The target is a plasmid stabilization protein from Alphaproteobacteria, or possibly one domain of it.

Target sequence: MIVRLSSSAEDDLEDIGDYIAREDPRSAVEHVRVLRAKCMDLAYFPRRFALVAGQEPEGVRRRVHGNYVILYRIDDAAVVILHIVHGARDYGRLL

The starting binder was an antibody Fv: VH: EVQLVESGGGLVQPGGSLRLSCAASGFNFNFYYMHWVRQAPGKGLEWVAYISVYESRTSYADSVKGRFTISADTSKNTAYLQMNSLRAEDTAVYYCARSRSSLLRLILNQNYFELRYWGQGTLVTVSS VL: DIQMTQSPSSLSASVGDRVTITCRASQSIDNKLAWYQQKPGKAPKLLIYSASTRQSGVPSRFSGSRSGTDFTLTISSLQPEDFATYYCQQLYSNPGTFGQGTKVEIK

Co-folded model of the target and the binder:
């Protein structure tokens, strides 16, 4: 399957990179690269991660990586990355 | 909050010089492409130049090459456009704009030069 | 330079109408096309990038599409706040060139 980042997910990655880069620009590159890789990895077996409670009809799933949660949906031809958020955030309001 | 504030516009005679400033805030200035785009009165948009400090890159439109110089002062979070040998056709509102970060551009292997944030512009009038 | 031919140069429409604006590139530019909205006295605002990706916060009535070198911005149901001038920009090569604009007037 093809993995596609939504505009909101691209914004989220940019914001994460900026947040980390205030203290350590090299660490920002590393974190964003790893988060991207976890997004692209969803091309394989994308249904292996749980549906978000309250979003089951919309088919929204979540993958946890460190302190971040990747929110995504599986469309006909693609995995669509919806958001990448810090794990303490109430991401139900984003959906 | 991303903010871009242009200044330095005014009236100048043909052959004269002027320096525009774009004061930036709310983001890591070094990691972003900063652009100048101009709009002549009643006309469309024309891209002028960009600079990235992080990538050590500049570029100019052919219409301004050799006359205009884009630069940055990272200690002031400010981009500059030095305009020399000004002509009547350089009369325009000059906008400062920002595209996506170099970090995202390089990691996603895409050019993200669409202009997501704009200042309100500064008017340059070149007239005798 | 890649030329962007934008059409029409202006149009008049009523609230609720479907509005379509076209840009044609002088060569293949892949999907490297952005759409901007500019209201009088204001800076442009990004609507669409990569031909069809809506920028965050842009209403869903705005959509972009591509057929070869023809690119289309569609407003599915025109609202009063959509009165503006619209520009396309190719981002395939330097310099990124703009179309000449389409002024949308409300009847």
């Amino acid at each position: 399957m093809i993995v596609r980042l939504s505009s909101s997910a691209e914004d989220d990655l940019e914001d994460i990179g900026d947040y980390i880069a205030r203290e350590d620009p090299r660490s920002a590159v590393e974190h964003v690269r790893v988060l991207r890789a976890k997004c692209m990895d969803l091309a394989y077996f994308p249904r292996r991660f749980a549906l978000v409670a309250g979003q089951e009809p919309e088919g929204v799933r979540r993958r946890v990586h460190g302190n971040y949660v990747i929110l995504y949906r599986i469309d006909d031809a693609a995995v669509v990355i919806l958001h990448i958020v810090h794990g303490a955030r109430d991401y139900g309001r984003l959906l | 909050e991303v903010q871009l504030v242009e200044s330095g516009g005014g009236l100048v005679q043909p052959g004269g010089s002027l320096r525009l400033s774009c004061a930036a805030s709310g983001f890591n200035f070094n990691f972003y492409y900063m652009h100048w785009v101009r709009q002549a009165p009643g006309k469309g948009l024309e891209w002028v130049a960009y600079i990235s400090v992080y990538e050590s890159r500049t570029s100019y439109a052919d219409s301004v090459k050799g006359r205009f110089t884009i630069s940055a002062d990272t200690s002031k979070n400010t981009a500059y456009l030095q305009m020399n040998s000004l002509r009547a056709e350089d009369t325009a509102v000059y906008y400062c704009a920002r595209s996506r970060s170099s970090l995202l551009r390089l990691i996603l292997n895409q050019n993200y030069f669409e202009l997501r944030y704009w200042g309100q512009g500064t008017l340059v009038t070149v007239s005798s | 330079d890649i030329q962007m031919t934008q059409s029409p140069s202006s149009l008049s429409a009523s609230v609720g109408d479907r509005v379509t604006i076209t840009c044609r590139a002088s060569q293949s530019i892949d999907n490297k096309l952005a759409w901007y909205q500019q209201k009088p006295g204001k800076a442009p605002k990004l609507l669409i990038y990569s031909a069809s990706t809506r920028q965050s916060g842009v209403p869903s009535r705005f959509s972009g599409s591509r057929s070869g070198t023809d690119f289309t911005l569609t407003i599915s149901s025109l609202q009063p706040e959509d009165f503006a001038t619209y520009y396309c920009q190719q981002l395939y090569s330097n310099p990124g060139t703009f179309g000449q604009g389409t002024k949308v007037e409300i009847k």

The site was mostly helical. It included acidic residues (Glu10, Asp11, Glu14, Asp18), a nonpolar patch (Leu13, Gly17, Ala21, Pro25, Ala28, Val29, Val32), and Arg33 and Arg36. Binder residues carry H: or L: for the heavy or light chain and are numbered sequentially along each, while unprefixed residues are the target's.

All structures and binding changes here were computed, and none was observed experimentally. Each step mutated the baseline, meaning the best design up to that point.

## Step 1: H:Ser101, H:Leu108 and L:Tyr49

The mutations were H:serine 101 to alanine, H:leucine 108 to isoleucine and L:tyrosine 49 to asparagine. The serine had packed against Glu14 and made a backbone hydrogen bond to it, the leucine had touched Arg36, and the tyrosine Ser7.

The result was predicted to be a poorer binder than the baseline. The pose shifted, and H:Ile108 met Glu10, Leu13, Val32 and Arg36. The other new residues made no steady contact, and H:Arg100 lost its salt bridge to Glu14. These losses may have outweighed the new packing, though no single mutation could be blamed.

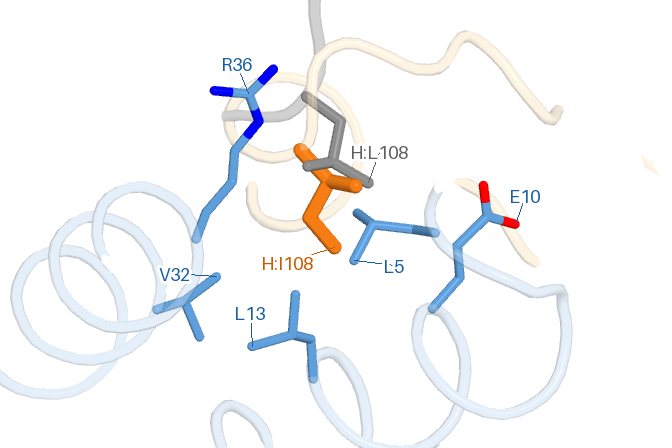
H:leucine 108 to isoleucine near Leu5, Glu10, Leu13, Val32 and Arg36, with the old side chain gray, the new one orange and target residues blue. Each close-up shows one of several predicted models, with close polar atoms joined by dashes; only those that persist from model to model count as bonds in the text.

## Step 2: H:Arg100

This step changed H:arginine 100 to phenylalanine. The arginine, in CDR-H3, had formed salt bridges with Glu10, Asp11 and Glu14.

Predicted affinity declined sharply from the baseline, and the binder could not be placed reliably. A neutral ring was probably no substitute for a positive charge among clustered carboxylates.

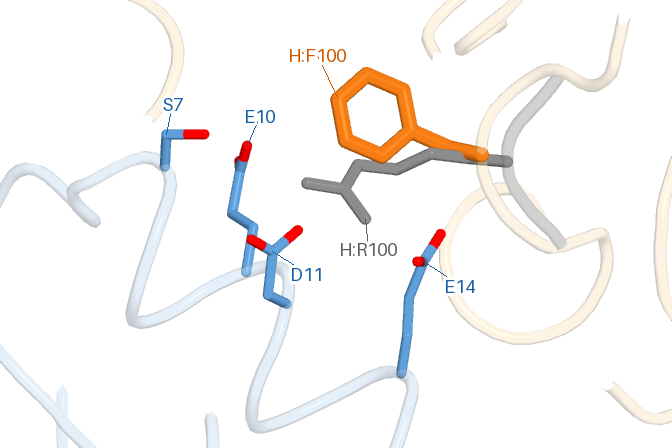
H:arginine 100 to phenylalanine, with Ser7, Glu10, Asp11 and Glu14.

## Step 3: L:Ser56

In CDR-L2, L:serine 56, which had no steady target contact, became threonine.

Computationally, this variant bound comparably to the baseline, which stayed in place. The threonine hydrogen-bonded to Asp11, but an exposed bond may gain little over bonding to water.

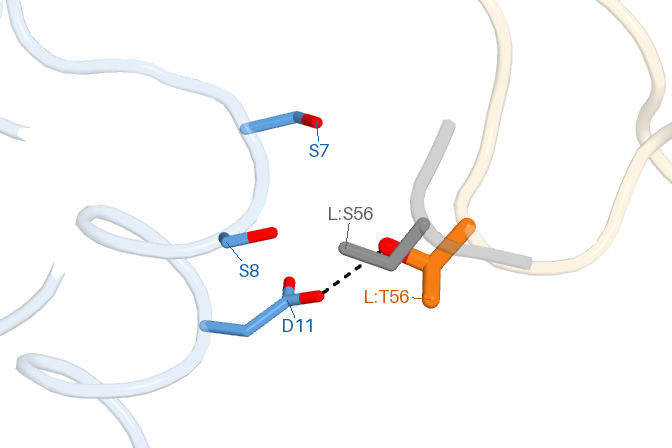
L:serine 56 to threonine, with Ser7, Ser8 and Asp11.

## Step 4: H:Leu103, H:Ile107 and L:Ser52

The mutations were H:leucine 103 to isoleucine, H:isoleucine 107 to aspartate and L:serine 52 to aspartate. H:Leu103 had rested on Ala28, Val29 and Val32, and H:Ile107 on Val29, Val32 and Arg36. The serine had no steady partner.

Predicted affinity stood above the baseline's, and all three were carried forward. H:Ile103 added contact with Ala21, H:Asp107 formed salt bridges with Arg33 and Arg36, and L:Asp52 paired with Arg4. Wider packing or charge pairing could have helped, but their shares were not separable.

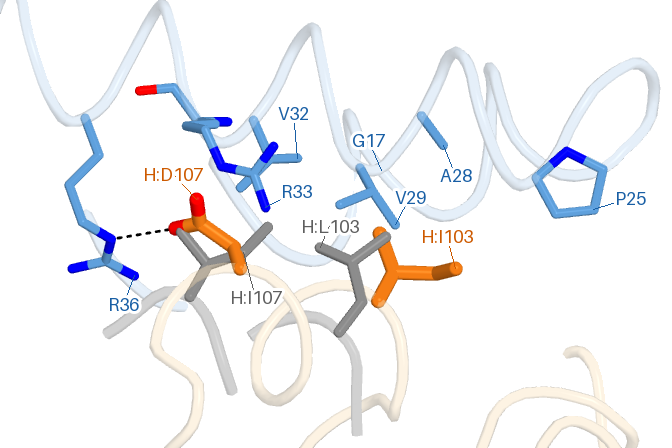
H:leucine 103 to isoleucine and H:isoleucine 107 to aspartate, with target residues including Ala28, Val29, Val32, Arg33 and Arg36.

## Step 5: H:Tyr32, H:Arg100 and H:Leu104

This step changed H:tyrosine 32 to leucine, H:arginine 100 to glutamine and H:leucine 104 to alanine. The tyrosine had packed against and hydrogen-bonded to Glu14 and Asp18. The arginine had paired with Asp11 and Glu14, and the leucine had touched Leu13 and Glu14.

The variant was likely a far poorer binder than the baseline, and no dependable pose emerged. Removing a hydroxyl, a charge and nonpolar bulk together probably left Glu14 poorly matched.

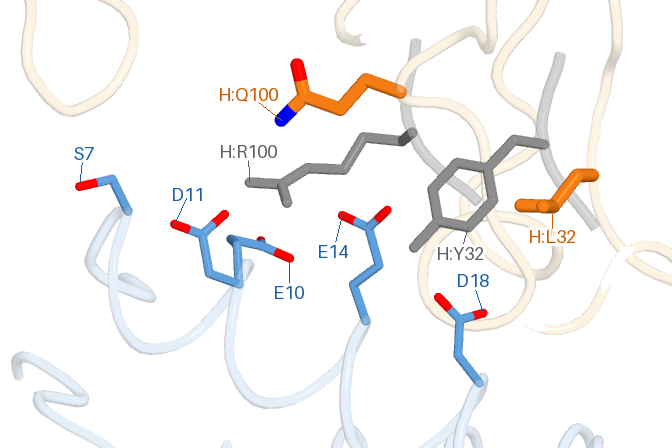
H:arginine 100 to glutamine and H:tyrosine 32 to leucine, with Ser7, Glu10, Asp11, Glu14 and Asp18.

## Step 6: H:Asp107

Here the mutation was H:aspartate 107 to valine. The aspartate had packed against Val32 and Arg33 and formed salt bridges with Arg33 and Arg36.

Predicted affinity improved greatly, making this the new baseline. The valine packed against Val32 and both arginines. H:Ile103 traded Ala28 for Gly17, and H:Leu108 reached Leu5 and Glu10. Arginine has a long nonpolar stem, and covering these stems with valine was probably more favorable than stripping water from a carboxylate beside Val32. Step 4 may therefore have gained despite H:Asp107.

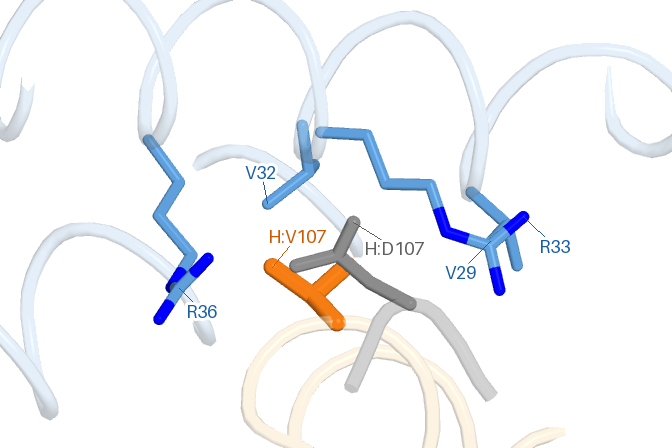
H:aspartate 107 to valine, with Val29, Val32, Arg33 and Arg36.

## Step 7: H:Leu106

The mutation was H:leucine 106 to tyrosine, at a position that had packed against Val29.

In the model, the variant bound less well than the baseline and was dropped. The tyrosine only grazed Arg33, and H:Ile103 lost Val32. The larger ring apparently fitted the nonpolar patch less closely.

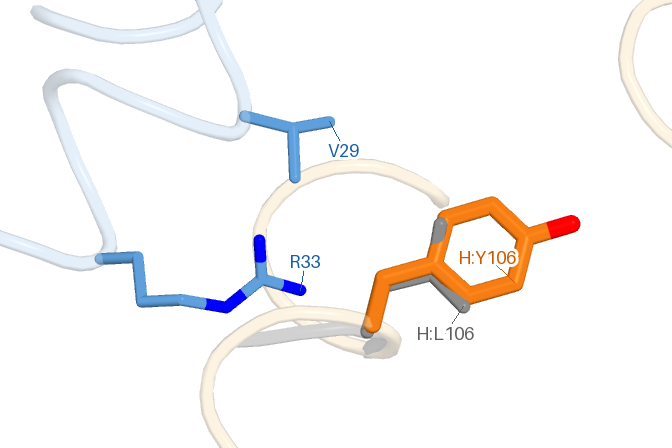
H:leucine 106 to tyrosine, with Val29 and Arg33.

## Step 8: H:Ile103, H:Leu108 and H:Tyr112

This step changed H:isoleucine 103 to leucine, H:leucine 108 to proline and H:tyrosine 112 to phenylalanine. The isoleucine had touched Gly17, Val29 and Val32, and the leucine Leu5, Glu10 and Arg36. The tyrosine had hydrogen-bonded to Glu10.

Computed affinity fell far below the baseline's. The pose moved, H:Leu103 missed Gly17, H:Pro108 and H:Phe112 had no steady contacts, and H:Val107 left Val32 and Arg33. Proline may have distorted the loop, but its effect was not isolated.

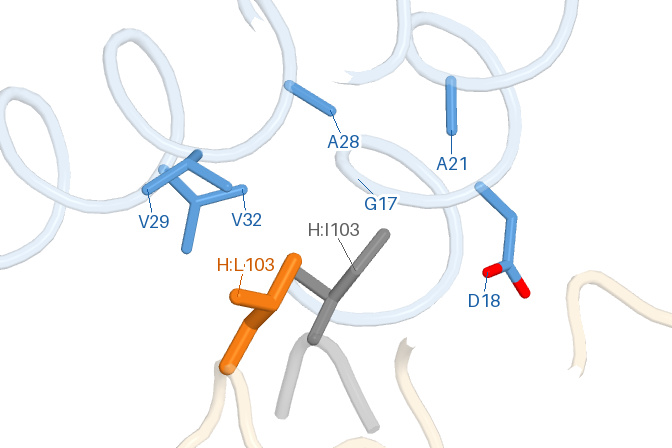
H:isoleucine 103 to leucine, with target residues including Gly17, Ala21, Ala28, Val29 and Val32.

## Step 9: H:Asn28

In CDR-H1, H:asparagine 28, which had hydrogen-bonded to the Asp18 backbone, became aspartate.

This binder was likely on par with the baseline and was not kept. The aspartate made no steady contact, suggesting that the original bond contributed little.

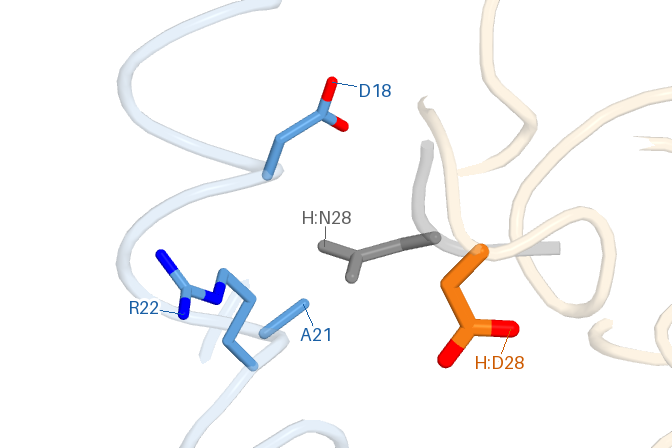
H:asparagine 28 to aspartate, with Asp18, Ala21 and Arg22.

## Step 10: H:Asn28

The next mutation was H:asparagine 28 to tryptophan, again replacing the partner of the Asp18 backbone.

Predicted affinity showed no real departure from the baseline, which was retained. The ring lay against Arg22. Tolerance of both a charge and a bulky ring suggested a permissive edge position.

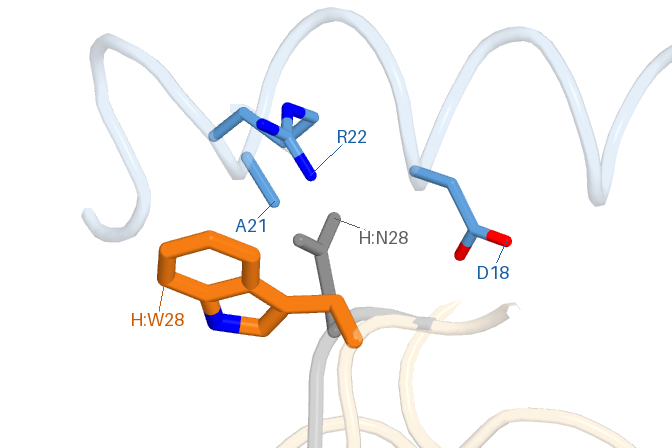
H:asparagine 28 to tryptophan, with Asp18, Ala21 and Arg22.

## Step 11: H:Tyr54

In CDR-H2, H:tyrosine 54, which had packed against Val29, became serine.

The variant was computed to bind less well than the baseline. Serine had no steady contact and was probably too short to cover Val29. H:Ile103 also lost Val32.

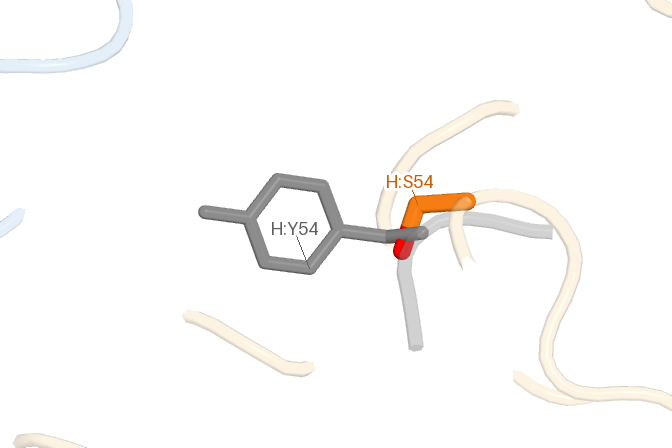
H:tyrosine 54 to serine, with the old binder laid onto the new pose and no target residue near enough to draw.

## Step 12: H:Tyr32

This step changed H:tyrosine 32 to asparagine. The tyrosine had packed against Glu14 and Asp18 and hydrogen-bonded to Asp18.

Modelled affinity stood far below the baseline's. Asparagine scarcely reached Asp18, and new salt bridges from H:Arg98 to both acids did not compensate. Polarity without the ring's reach and surface seemed insufficient.

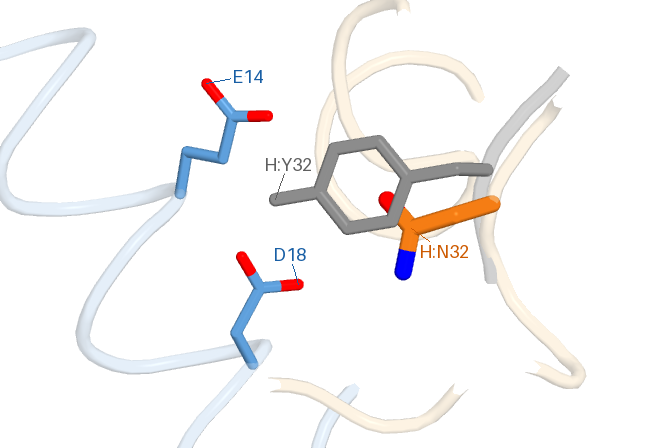
H:tyrosine 32 to asparagine, with Glu14 and Asp18.

## Step 13: H:Tyr54

Here the mutation was H:tyrosine 54 to asparagine, replacing the ring that had rested on Val29.

The result was likely a poorer binder than the baseline. Like serine, asparagine found no steady partner, supporting the inference that Val29 needed a larger, less polar neighbor.

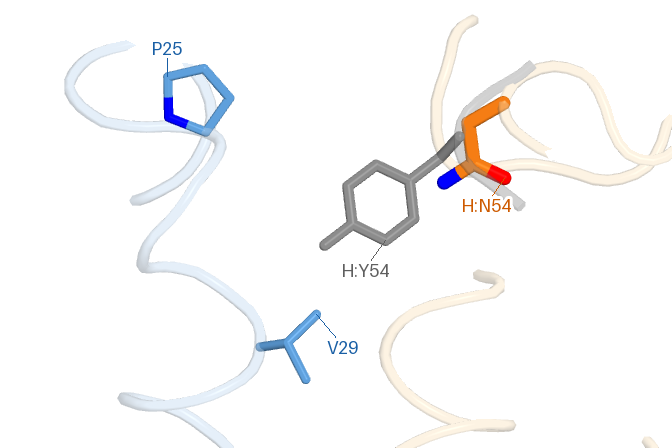
H:tyrosine 54 to asparagine, with Pro25 and Val29.

## Step 14: H:Arg57

The mutation was H:arginine 57 to serine, at a CDR-H2 position with no steady target contact.

Predicted affinity was essentially unchanged, and the baseline stayed. Serine made no steady contact either, so the position probably lay outside the interface.

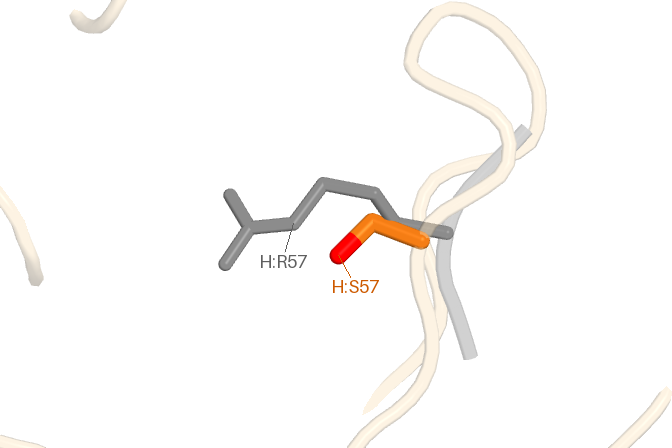
H:arginine 57 to serine, with no target residue near enough to draw.

## Step 15: H:Phe31

This step changed H:phenylalanine 31 to asparagine. The ring had packed against Ala21 and Pro25.

Computationally, the variant bound better than the baseline and replaced it. The asparagine hydrogen-bonded to Asp18, H:Tyr54 bonded to the Pro25 backbone, and H:Arg100 paired with Glu10, although H:Tyr112 lost its bond there. The smaller polar residue may have suited Asp18 while letting neighboring loops settle closer.

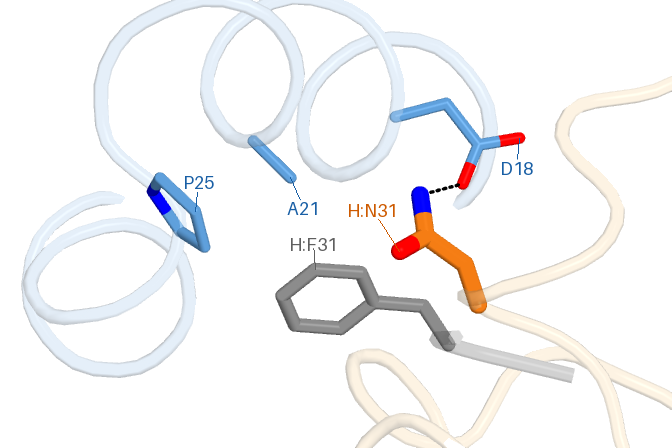
H:phenylalanine 31 to asparagine, with Asp18, Ala21 and Pro25.

## Step 16: H:Tyr32

The mutation was H:tyrosine 32 to isoleucine. The tyrosine had been packing against and hydrogen-bonding to both Glu14 and Asp18.

Predicted affinity stood far below the baseline's. Isoleucine only brushed Asp18, and H:Asn31 and H:Tyr54 lost their contacts. Together with step 12, this suggested that neither polarity nor nonpolar bulk alone could replace tyrosine.

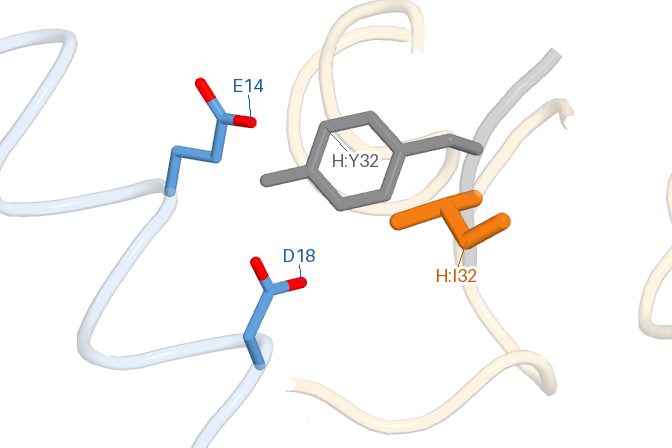
H:tyrosine 32 to isoleucine, with Glu14 and Asp18.

## Step 17: H:Ser101

This step changed H:serine 101 to arginine. The serine had sat against Glu14, making a backbone hydrogen bond to it.

The variant was likely a far poorer binder than the baseline, and its pose was uncertain. Despite the nearby acids, there may have been no room for so long a side chain.

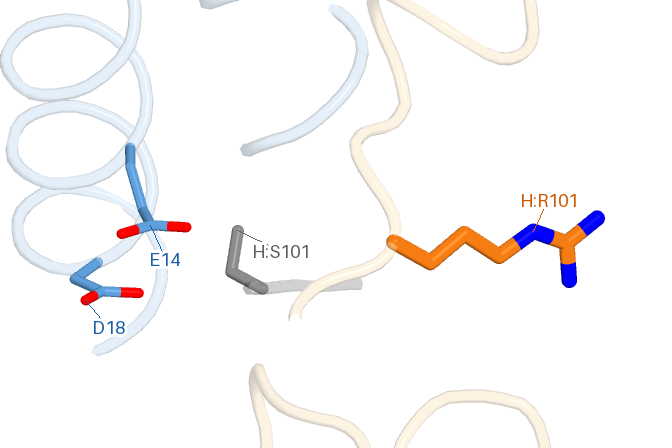
H:serine 101 to arginine, laid onto the earlier design's pose, with Glu14 and Asp18.

## The resulting design

The best design came from step 15: VH: EVQLVESGGGLVQPGGSLRLSCAASGFNFNNYYMHWVRQAPGKGLEWVAYISVYESRTSYADSVKGRFTISADTSKNTAYLQMNSLRAEDTAVYYCARSRSSILRLVLNQNYFELRYWGQGTLVTVSS VL: DIQMTQSPSSLSASVGDRVTITCRASQSIDNKLAWYQQKPGKAPKLLIYSADTRQSGVPSRFSGSRSGTDFTLTISSLQPEDFATYYCQQLYSNPGTFGQGTKVEIK

It differed from the start by H:Asn31, H:Ile103, H:Val107 and L:Asp52, and was predicted to bind far better, with a confidently modelled interface.

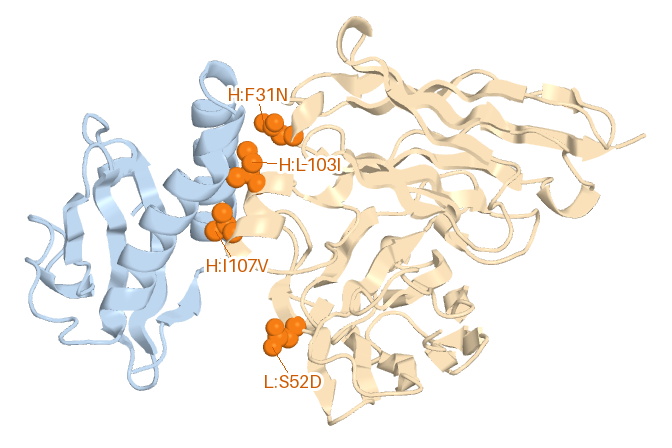
The final complex, with the target pale blue, the binder pale orange and side chains that differ from the start as orange spheres.

On the acidic side, the predictions favored arginine at H:100 for Glu10, Asp11 and Glu14, tyrosine at H:32 for Glu14 and Asp18, and asparagine at H:31 for Asp18. H:Arg116 also paired with Asp11. Serine was best kept at H:101, although size alone did not explain this, since the variant containing alanine also lost ground.

On the nonpolar side, they favored valine over aspartate at H:107, with leucine at H:106 and tyrosine at H:54 covering Val29. H:Ile103, H:Leu104 and H:Leu108 supplied further packing but were never tested alone. L:Asp52 was also never isolated and had no steady contact in the final complex. Changes at H:28, H:57 and L:56 made little difference.

The predictions argued against removing the charge at H:100, replacing H:Tyr32, putting small polar residues at H:54, or adding bulk at H:101 or H:106. Nor did they always reward charge pairing: beside Val32, Arg33 and Arg36, they preferred compact nonpolar packing to salt bridges.